Designing a minibinder against OHCU decarboxylase

The target is OHCU decarboxylase from Rhodobacterales: MNLTCQTRDLLALRALTLECAKEAVAWGWALIDAEHYPDGAFALTALSAPYHWSEINALVDQTTRELGLLTPADQAEATRWLAHGHLSDIVASGGEDFASLKLVSRLWFDHETPDLHIFYQLKHAIREVEAAGEQAHVAGLTRANRREMLVAEAERWLAAHPVPDPFSGAAG

The starting binder has 68 residues: SRRLERRIAEAEQRIQKLIAQLANTPRGDTARRLQLKQQLDDAYNVSVGLLAERVARAAAGDDSDDDD

Predicted structure:
């Protein structure tokens, strides 16, 4: 996973107040490897389990400020940052990555970002065509075309919801 | 069987009703929306289970019945 994607995922987890300790420590190392040297990154790399959420959160926030990173404006944007990674994985897999589809479906379930609802429907429709050869929840979806339709919907979503490079705030 | 087909139809109707109820529930009513989403998950699980049962019955009958 490249640094830009890793940073988006971490900042999204932080904005949603989700557990991110292992991700944050890995991020500290990745920043240093990419020649970013904020004090927060060094502090993150010095941590070891057991992790304390308040310390992790404080160091992520510090590192974000030190680097001037863009962060999600609200919970819907944070959810879309996470969805972008999973939907990119779905496209790269040719629609075979059902685990990523389950993760996107869960993002709708937990946060109700309206543009993700279709992926909740697709998760169930694909389960049904795989189990039974038919389904009635997504128009036109069949066992034969299920992966193509999933990829097409993921590509449509990705085109409609470009995500920023968090480091573009640092440049500006 | 006719009983199984009726149960499948009822499960699908339940799903559509829950989707409509969720669409008509204000976004601020998070407790009600969570309840509806949990019921929707349960309804989808019932539906897929019934569809899988239908496939299993058809597979068990394939050796004795050539109809598609």
């Amino acid at each position: 996973m490249n640094l830009t994607c890793q940073t988006r995922d971490l900042l999204a987890l932080r904005a949603l107040t989700l557990e991110c300790a292992k991700e944050a420590v890995a991020w500290g190392w990745a920043l240093i490897d990419a020649e970013h040297y904020p004090d927060g990154a060094f502090a993150l790399t010095a941590l070891s389990a057991p992790y304390h959420w308040s310390e992790i959160n404080a160091l992520v926030d510090q590192t974000t400020r030190e680097l001037g990173l863009l962060t999600p404006a609200d919970q819907a944007e944070a959810t879309r940052w996470l969805a972008h990674g999973h939907l990119s994985d779905i496209v790269a897999s040719g629609g075979e990555d059902f685990a990523s589809l389950k993760l996107v479906s869960r993002l709708w379930f937990d946060h109700e970002t309206p543009d993700l609802h279709i992926f909740y429907q697709l998760k169930h429709a694909i389960r049904e065509v795989e189990a039974a050869g038919e389904q009635a929840h997504v128009a036109g979806l069949t066992r034969a075309n299920r992966r193509e339709m999933l990829v097409a919907e993921a590509e449509r979503w990705l085109a409609a919801h470009p995500v920023p490079d968090p480091f573009s705030g640092a440049a500006g | 069987s006719r009983r199984l087909e009726r149960r499948i139809a009822e499960a699908e109707q339940r799903i559509q009703k829950l989707i409509a109820q969720l669409a008509n529930t204000p976004r601020g009513d998070t407790a009600r929306r969570l309840q509806l989403k949990q019921q929707l998950d349960d309804a989808y699980n019932v539906s897929v289970g019934l569809l899988a049962e239908r496939v299993a019955r058809a597979a068990a009958g394939d050796d004795s019945d050539d109809d598609d």

The site is mostly helical, with Trp108, Phe109 and Glu112 at one end, Tyr120 and His124 in the middle, and Arg127, Glu128, Ala132, Glu134 and His137 beyond. The binder meets it mainly through its second helix. Throughout, residues numbered above 100 are the target's and the rest are the binder's.

All structures and binding outcomes here are predicted, not measured. Each candidate is compared with the reference, the best design so far.

Problem: Ile19, in the first helix, has no lasting target contact. Does Ile19Glu undermine what the reference already does well?

Solution: No, it is predicted to build on it, and becomes the reference. Glu19 hydrogen-bonds to His117, probably giving the first helix another anchor.

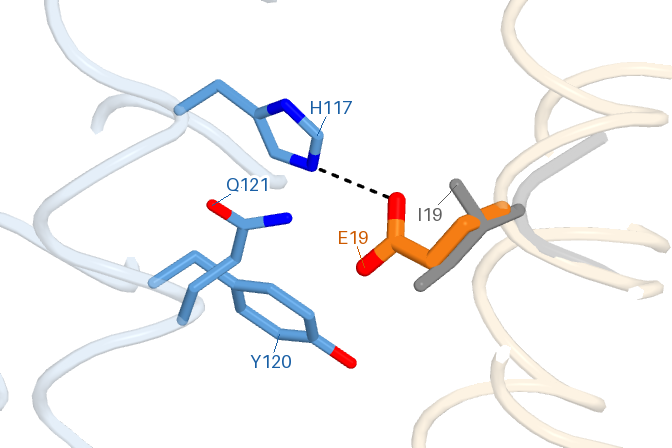
Ile19Glu near His117, Tyr120 and Gln121, with the old side chain gray, the new one orange and target residues blue. Each close-up shows one of several predicted models, with close polar atoms joined by dashes; the discussion ignores those that don't recur across predictions.

Problem: Leu40, in the second helix, rests against Tyr120. Should Leu40Gln go into affinity maturation?

Solution: No; predicted binding falls sharply. Glutamine only grazes Tyr120, suggesting that the ring needs a hydrophobic partner here.

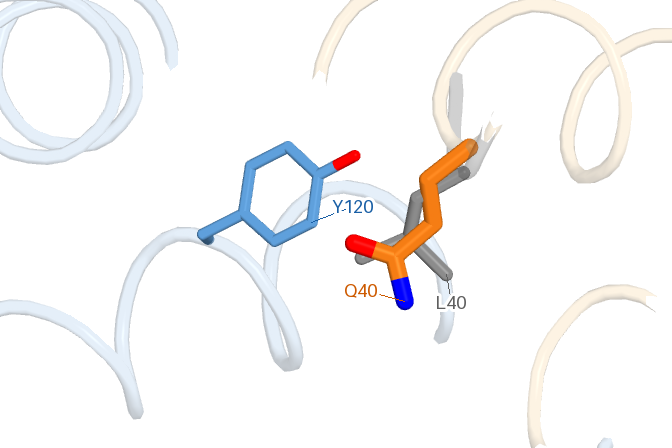
Leu40Gln beside Tyr120.

Problem: Neighboring Asp41 touches Phe109 and Tyr120, hydrogen-bonding to the latter through side chain and backbone. Does Asp41Ile raise, lower or preserve binding?

Solution: It greatly lowers predicted binding, and no reliable bound arrangement emerges. A likely cause is that isoleucine's side chain cannot hydrogen-bond.

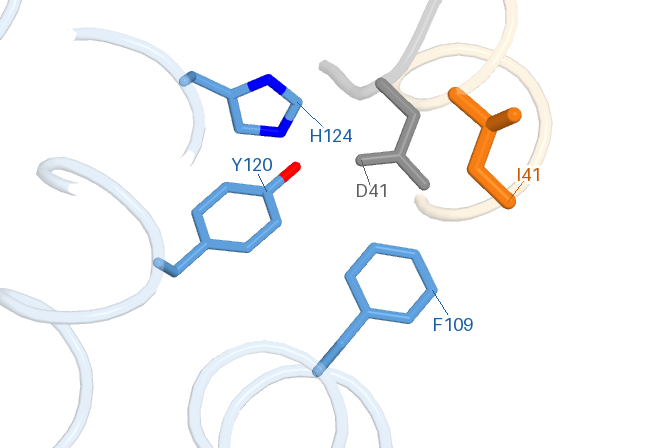
Asp41Ile with Phe109, Tyr120 and His124.

Problem: Leu51, late in the second helix, lies against Glu128 and Ala132. What does Leu51Ile do to affinity?

Solution: Computed affinity drops steeply. Isoleucine keeps only Ala132, and contacts elsewhere with Phe109, Arg127 and His137 disappear. Branching closer to the backbone may shift how the whole binder sits.

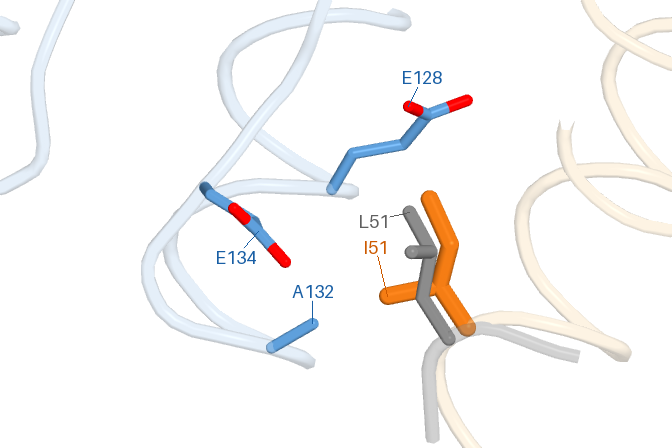
Leu51Ile with Glu128, Ala132 and Glu134.

Problem: Ala11, in the first helix, has no regular target partner. How would Ala11Gln change the interaction?

Solution: It likely wouldn't, by the prediction. Glutamine finds no partner either, and the reference keeps alanine.

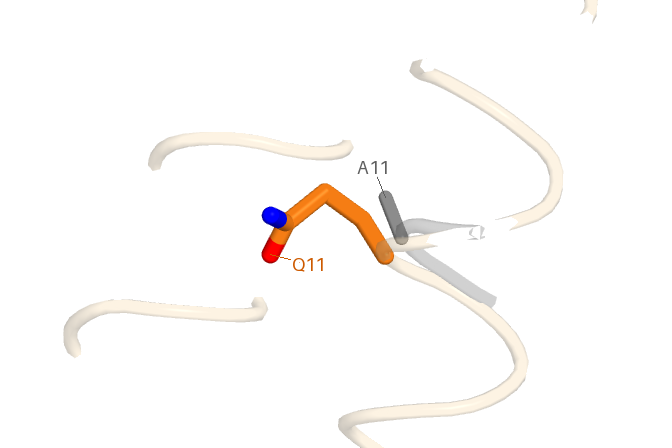
Ala11Gln, with no target residue near enough to draw.

Problem: Arg54, near the second helix's end, forms a salt bridge with Glu134. Would the Arg54Tyr candidate bind more weakly than the reference, or more strongly?

Solution: More weakly, as modelled. Tyrosine makes no lasting contact, so the missing charge pair is a plausible cause. Leu34 also leaves Phe109, Asp41 loses its backbone hydrogen bond, and Glu12 approaches the like-charged Glu128.

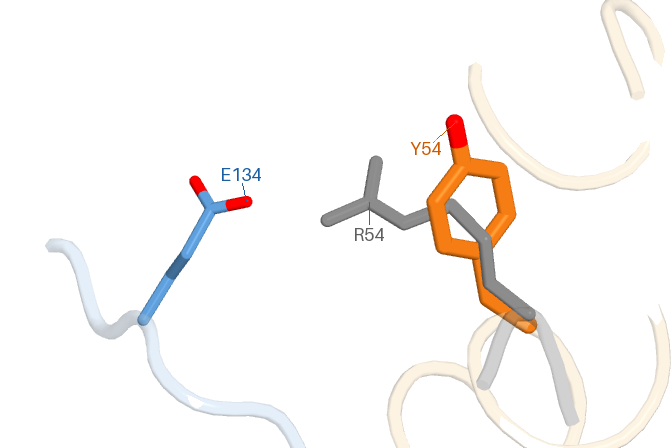
Arg54Tyr beside Glu134.

Problem: Ala52, in the second helix, just brushes Ala132. Does Ala52Pro undermine the reference?

Solution: Yes, predicted binding suffers badly. Proline touches Ala131, but it lacks the backbone hydrogen that a helix uses for bonding and probably distorts this stretch.

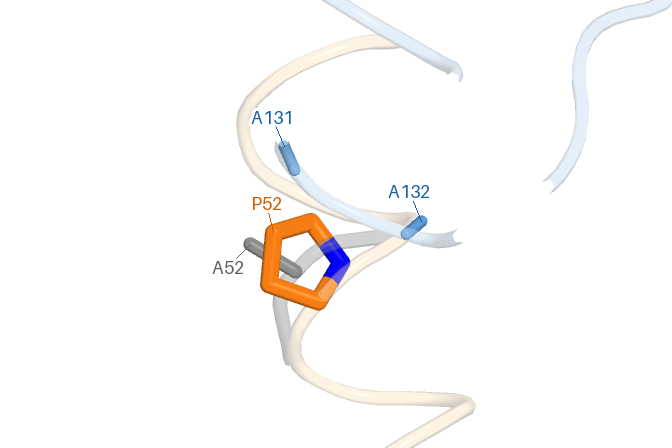
Ala52Pro with Ala131 and Ala132.

Problem: Lys37, in the second helix, lies against Trp108, Phe109 and Glu112, hydrogen-bonding to Phe109's backbone and pairing with Glu112's charge. Should Lys37Thr go into affinity maturation?

Solution: No; it seems to undermine modelled binding severely, leaving the binder's placement uncertain. Short, neutral threonine presumably supplies neither the reach nor the charge.

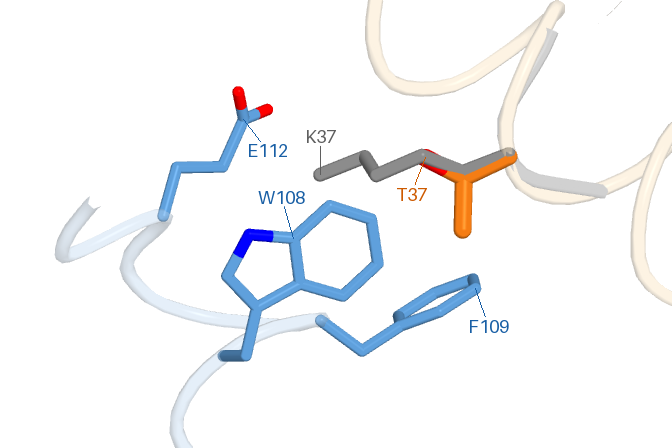
Lys37Thr overlaid on the reference pose, with Trp108, Phe109 and Glu112.

Problem: Take the same lysine and its three partners. Indicate whether Lys37Arg raises, lowers or preserves binding.

Solution: It raises predicted binding and joins the reference. Arginine keeps all of lysine's contacts, though Leu34 leaves Phe109. The contacts don't explain the gain; perhaps the broader charged group bonds with better geometry.

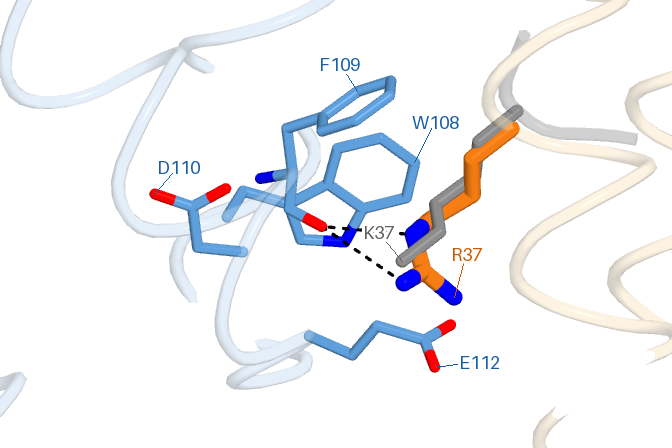
Lys37Arg with Trp108, Phe109, Asp110 and Glu112.

Problem: Glu12, in the first helix, skims Ala136 and His137, while Arg37 bonds to Phe109 and Glu112. What do Glu12Met and Arg37His together do to affinity?

Solution: They lower predicted affinity greatly. Met12 settles against Ala136 and His137. His37 keeps its packing and hydrogen-bonds to Glu112, but the salt bridge and backbone bond vanish, and Asp41 leaves Phe109. These losses point toward histidine, though neither change is tested alone.

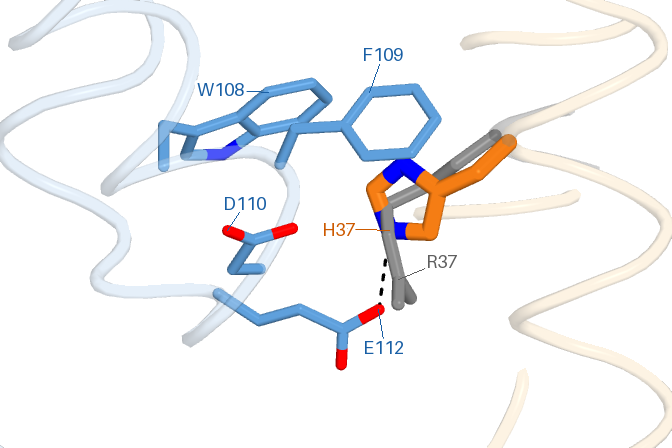
Arg37His with Trp108, Phe109, Asp110 and Glu112.

Problem: Ile15, in the first helix, leans on His137. How would Ile15Leu change the interaction?

Solution: It is expected to weaken it greatly. Leucine hardly reaches His137, so shape apparently matters here as well as hydrophobicity.

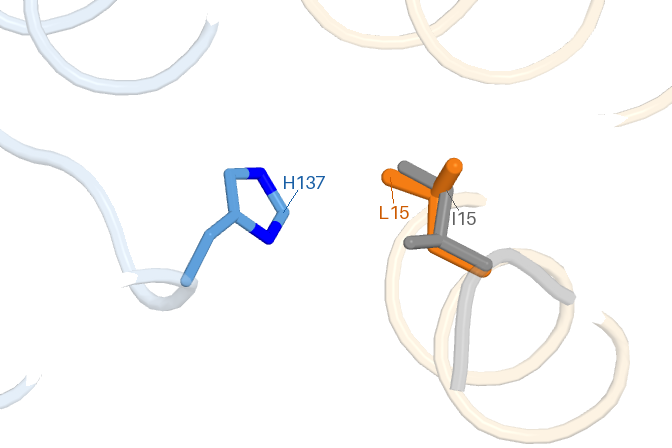
Ile15Leu beside His137.

Problem: Ser47, in the second helix, hydrogen-bonds to Glu128. Would the Ser47Leu candidate bind more weakly or more strongly?

Solution: More strongly, by the prediction, and it becomes the reference. Leucine packs against Glu128 instead. Glutamate has a nonpolar stem, and covering it may be worth more than a hydrogen bond that water can replace.

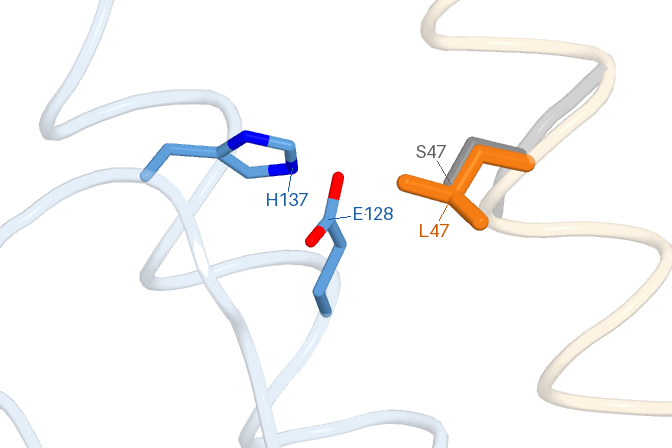
Ser47Leu with Glu128 and His137.

Problem: Arg54 still pairs with Glu134. Does Arg54Lys undermine the reference?

Solution: No, predicted binding keeps pace. Lysine retains the salt bridge that tyrosine loses, suggesting that either positive side chain serves. The reference keeps arginine.

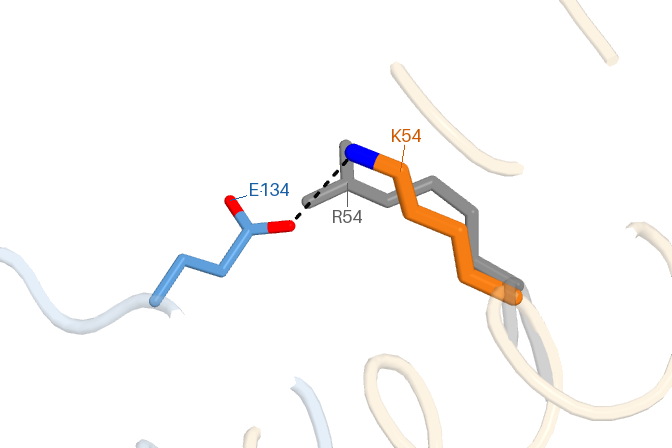
Arg54Lys beside Glu134.

Problem: Asp41 sits against Phe109 and bonds to Tyr120. Should Asp41Arg go into affinity maturation?

Solution: No; computed binding is far poorer, with no dependable placement of the binder. As with isoleucine, the trouble may be losing a compact hydrogen-bond acceptor, here compounded by bulk and reversed charge.

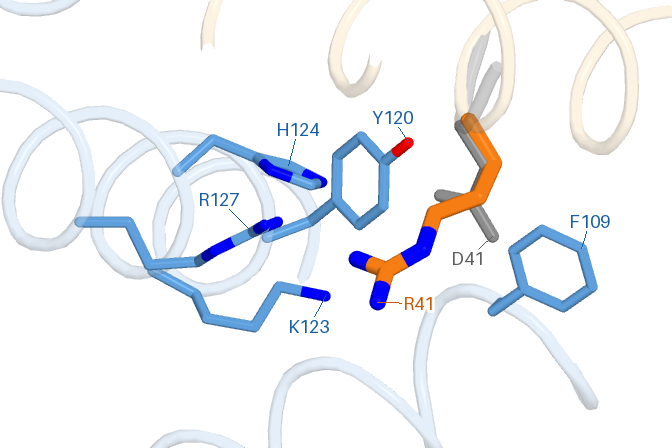
Asp41Arg overlaid on the reference pose, with Phe109, Tyr120, Lys123, His124 and Arg127.

Problem: Arg37 engages Trp108, Phe109 and Glu112, while Leu51 covers Glu128 and Ala132. Do Arg37Gln and Leu51Glu together raise, lower or preserve binding?

Solution: They lower predicted binding drastically, and the complex cannot be modelled with confidence. Removing a positive charge near Glu112 or adding a negative one near Glu128 could each be responsible.

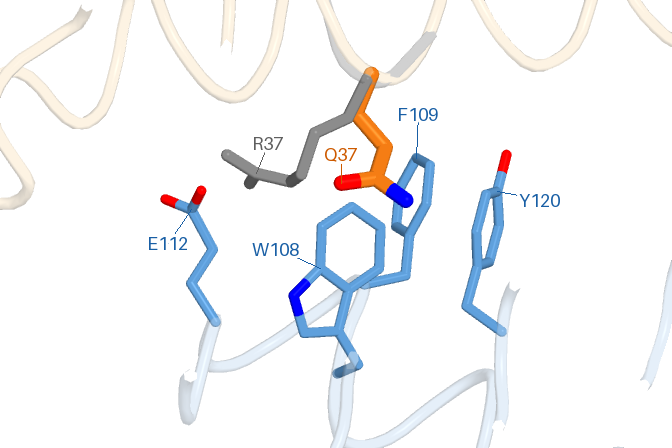
Arg37Gln overlaid on the reference pose, with Trp108, Phe109, Glu112 and Tyr120.

Problem: In the second helix, Val46 has no consistent target contact, while Val48 touches Arg127 and Glu128. What do Val46Glu and Val48Leu do to affinity?

Solution: They raise computed affinity, and both enter the reference. Leu48 keeps the same partners and Glu46 gains none. Leucine may fill the space better, and both new residues favor helices more than valine does, but neither can be credited alone.

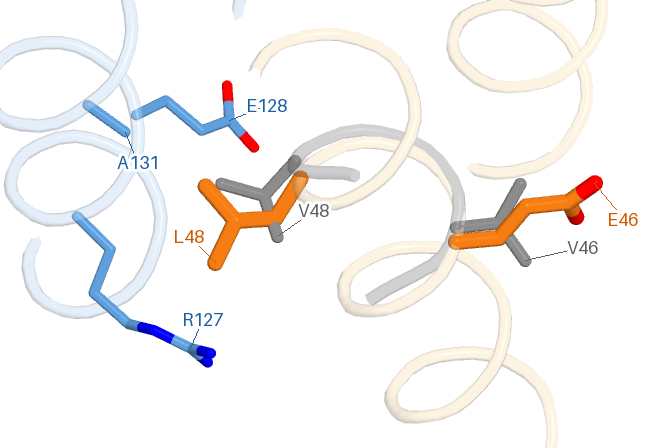
Val46Glu and Val48Leu with Arg127, Glu128 and Ala131.

Problem: Leu48 now lies against Arg127 and Glu128, and Arg54 pairs with Glu134. How would Leu48Asp with Arg54Lys change the interaction?

Solution: They are predicted to weaken it severely, leaving no trustworthy pose. Since Arg54Lys alone is neutral in an earlier reference, suspicion falls on aspartate, which offers less packing surface and puts negative charge beside Glu128.

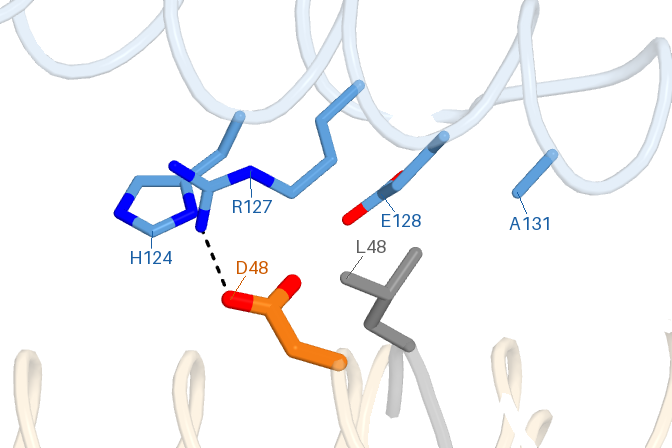
Leu48Asp with His124, Arg127, Glu128 and Ala131.

Problem: Arg37 bonds to Phe109 and Glu112, and Asp41 to Tyr120. Would a candidate with Arg37Gln and Asp41Asn bind more weakly or more strongly?

Solution: Far more weakly, as computed, with its position unresolved. Both changes replace charged groups with neutral amides, which may bond less effectively, but their shares cannot be separated.

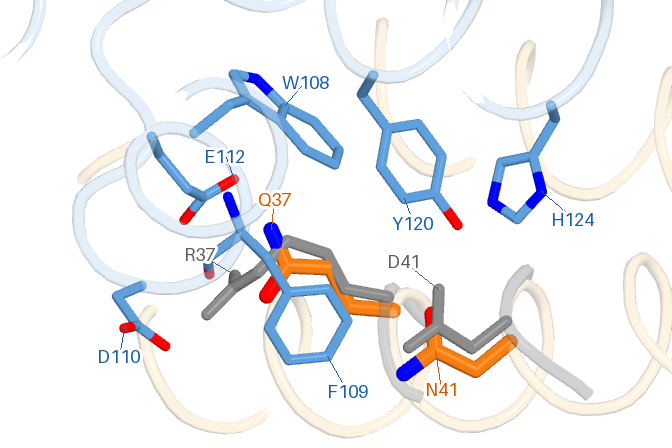
Arg37Gln and Asp41Asn overlaid on the reference pose, with Trp108, Phe109, Glu112 and Tyr120.

Problem: Arg37 spans Trp108, Phe109 and Glu112. Does Arg37Gln alone undermine the reference?

Solution: Yes, predicted binding falls heavily, and no convincing complex forms. Together with threonine and histidine, this suggests that the position needs both length and positive charge. This change could also account for both paired losses involving it, leaving the effects of Leu51Glu and Asp41Asn unknown.

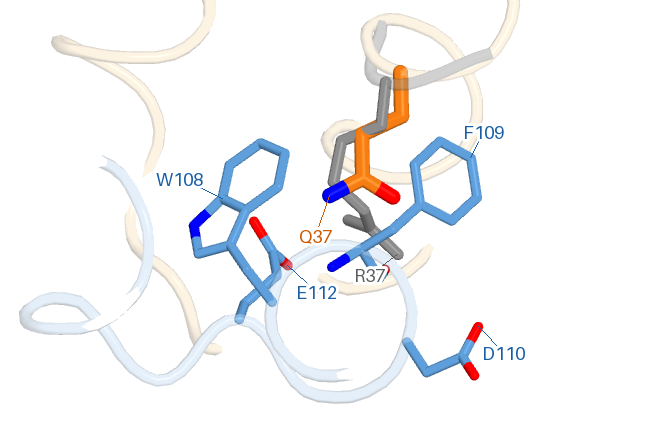
Arg37Gln overlaid on the reference pose, with Trp108, Phe109, Asp110 and Glu112.

The best design carries Ile19Glu, Lys37Arg, Val46Glu, Ser47Leu and Val48Leu: SRRLERRIAEAEQRIQKLEAQLANTPRGDTARRLQLRQQLDDAYNELLGLLAERVARAAAGDDSDDDD

Its interface is confidently modelled, and its predicted binding is far better than the starting binder's.

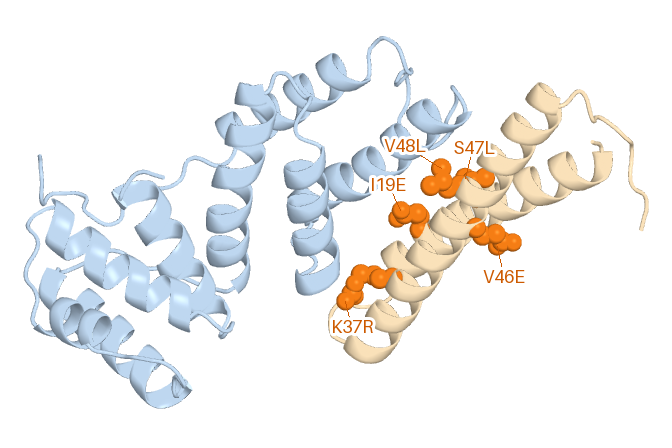
The final complex, with the target pale blue, the binder pale orange and the changed side chains as orange spheres.

Against this target, the predictions favor a second helix with two polar anchors. Position 37 wants a long, positive side chain, preferably arginine, to reach Glu112 and the backbone of Phe109. Position 41 does best with aspartate bonded to Tyr120. Toward the edges, they favor glutamate at 19 for His117, and arginine or lysine at 54 for Glu134.

Around these bonds they favor closely fitted hydrophobic residues: isoleucine at 15 against His137, leucine at 40 against Tyr120, and leucines at 47, 48 and 51 around Glu128, with Leu48 tested only alongside Glu46. Leu22, Arg27, Arg33, Tyr44, Asn45 and Val55 also meet the target in the final model, but their preferences are untested.

The predictions disfavor removing the positive charge at 37 or 54, placing a hydrophobic or large positive residue at 41, making 40 polar, putting proline at 52 and, probably, adding an acid at 48. Even exchanging leucine and isoleucine at 15 or 51 carries a large predicted cost.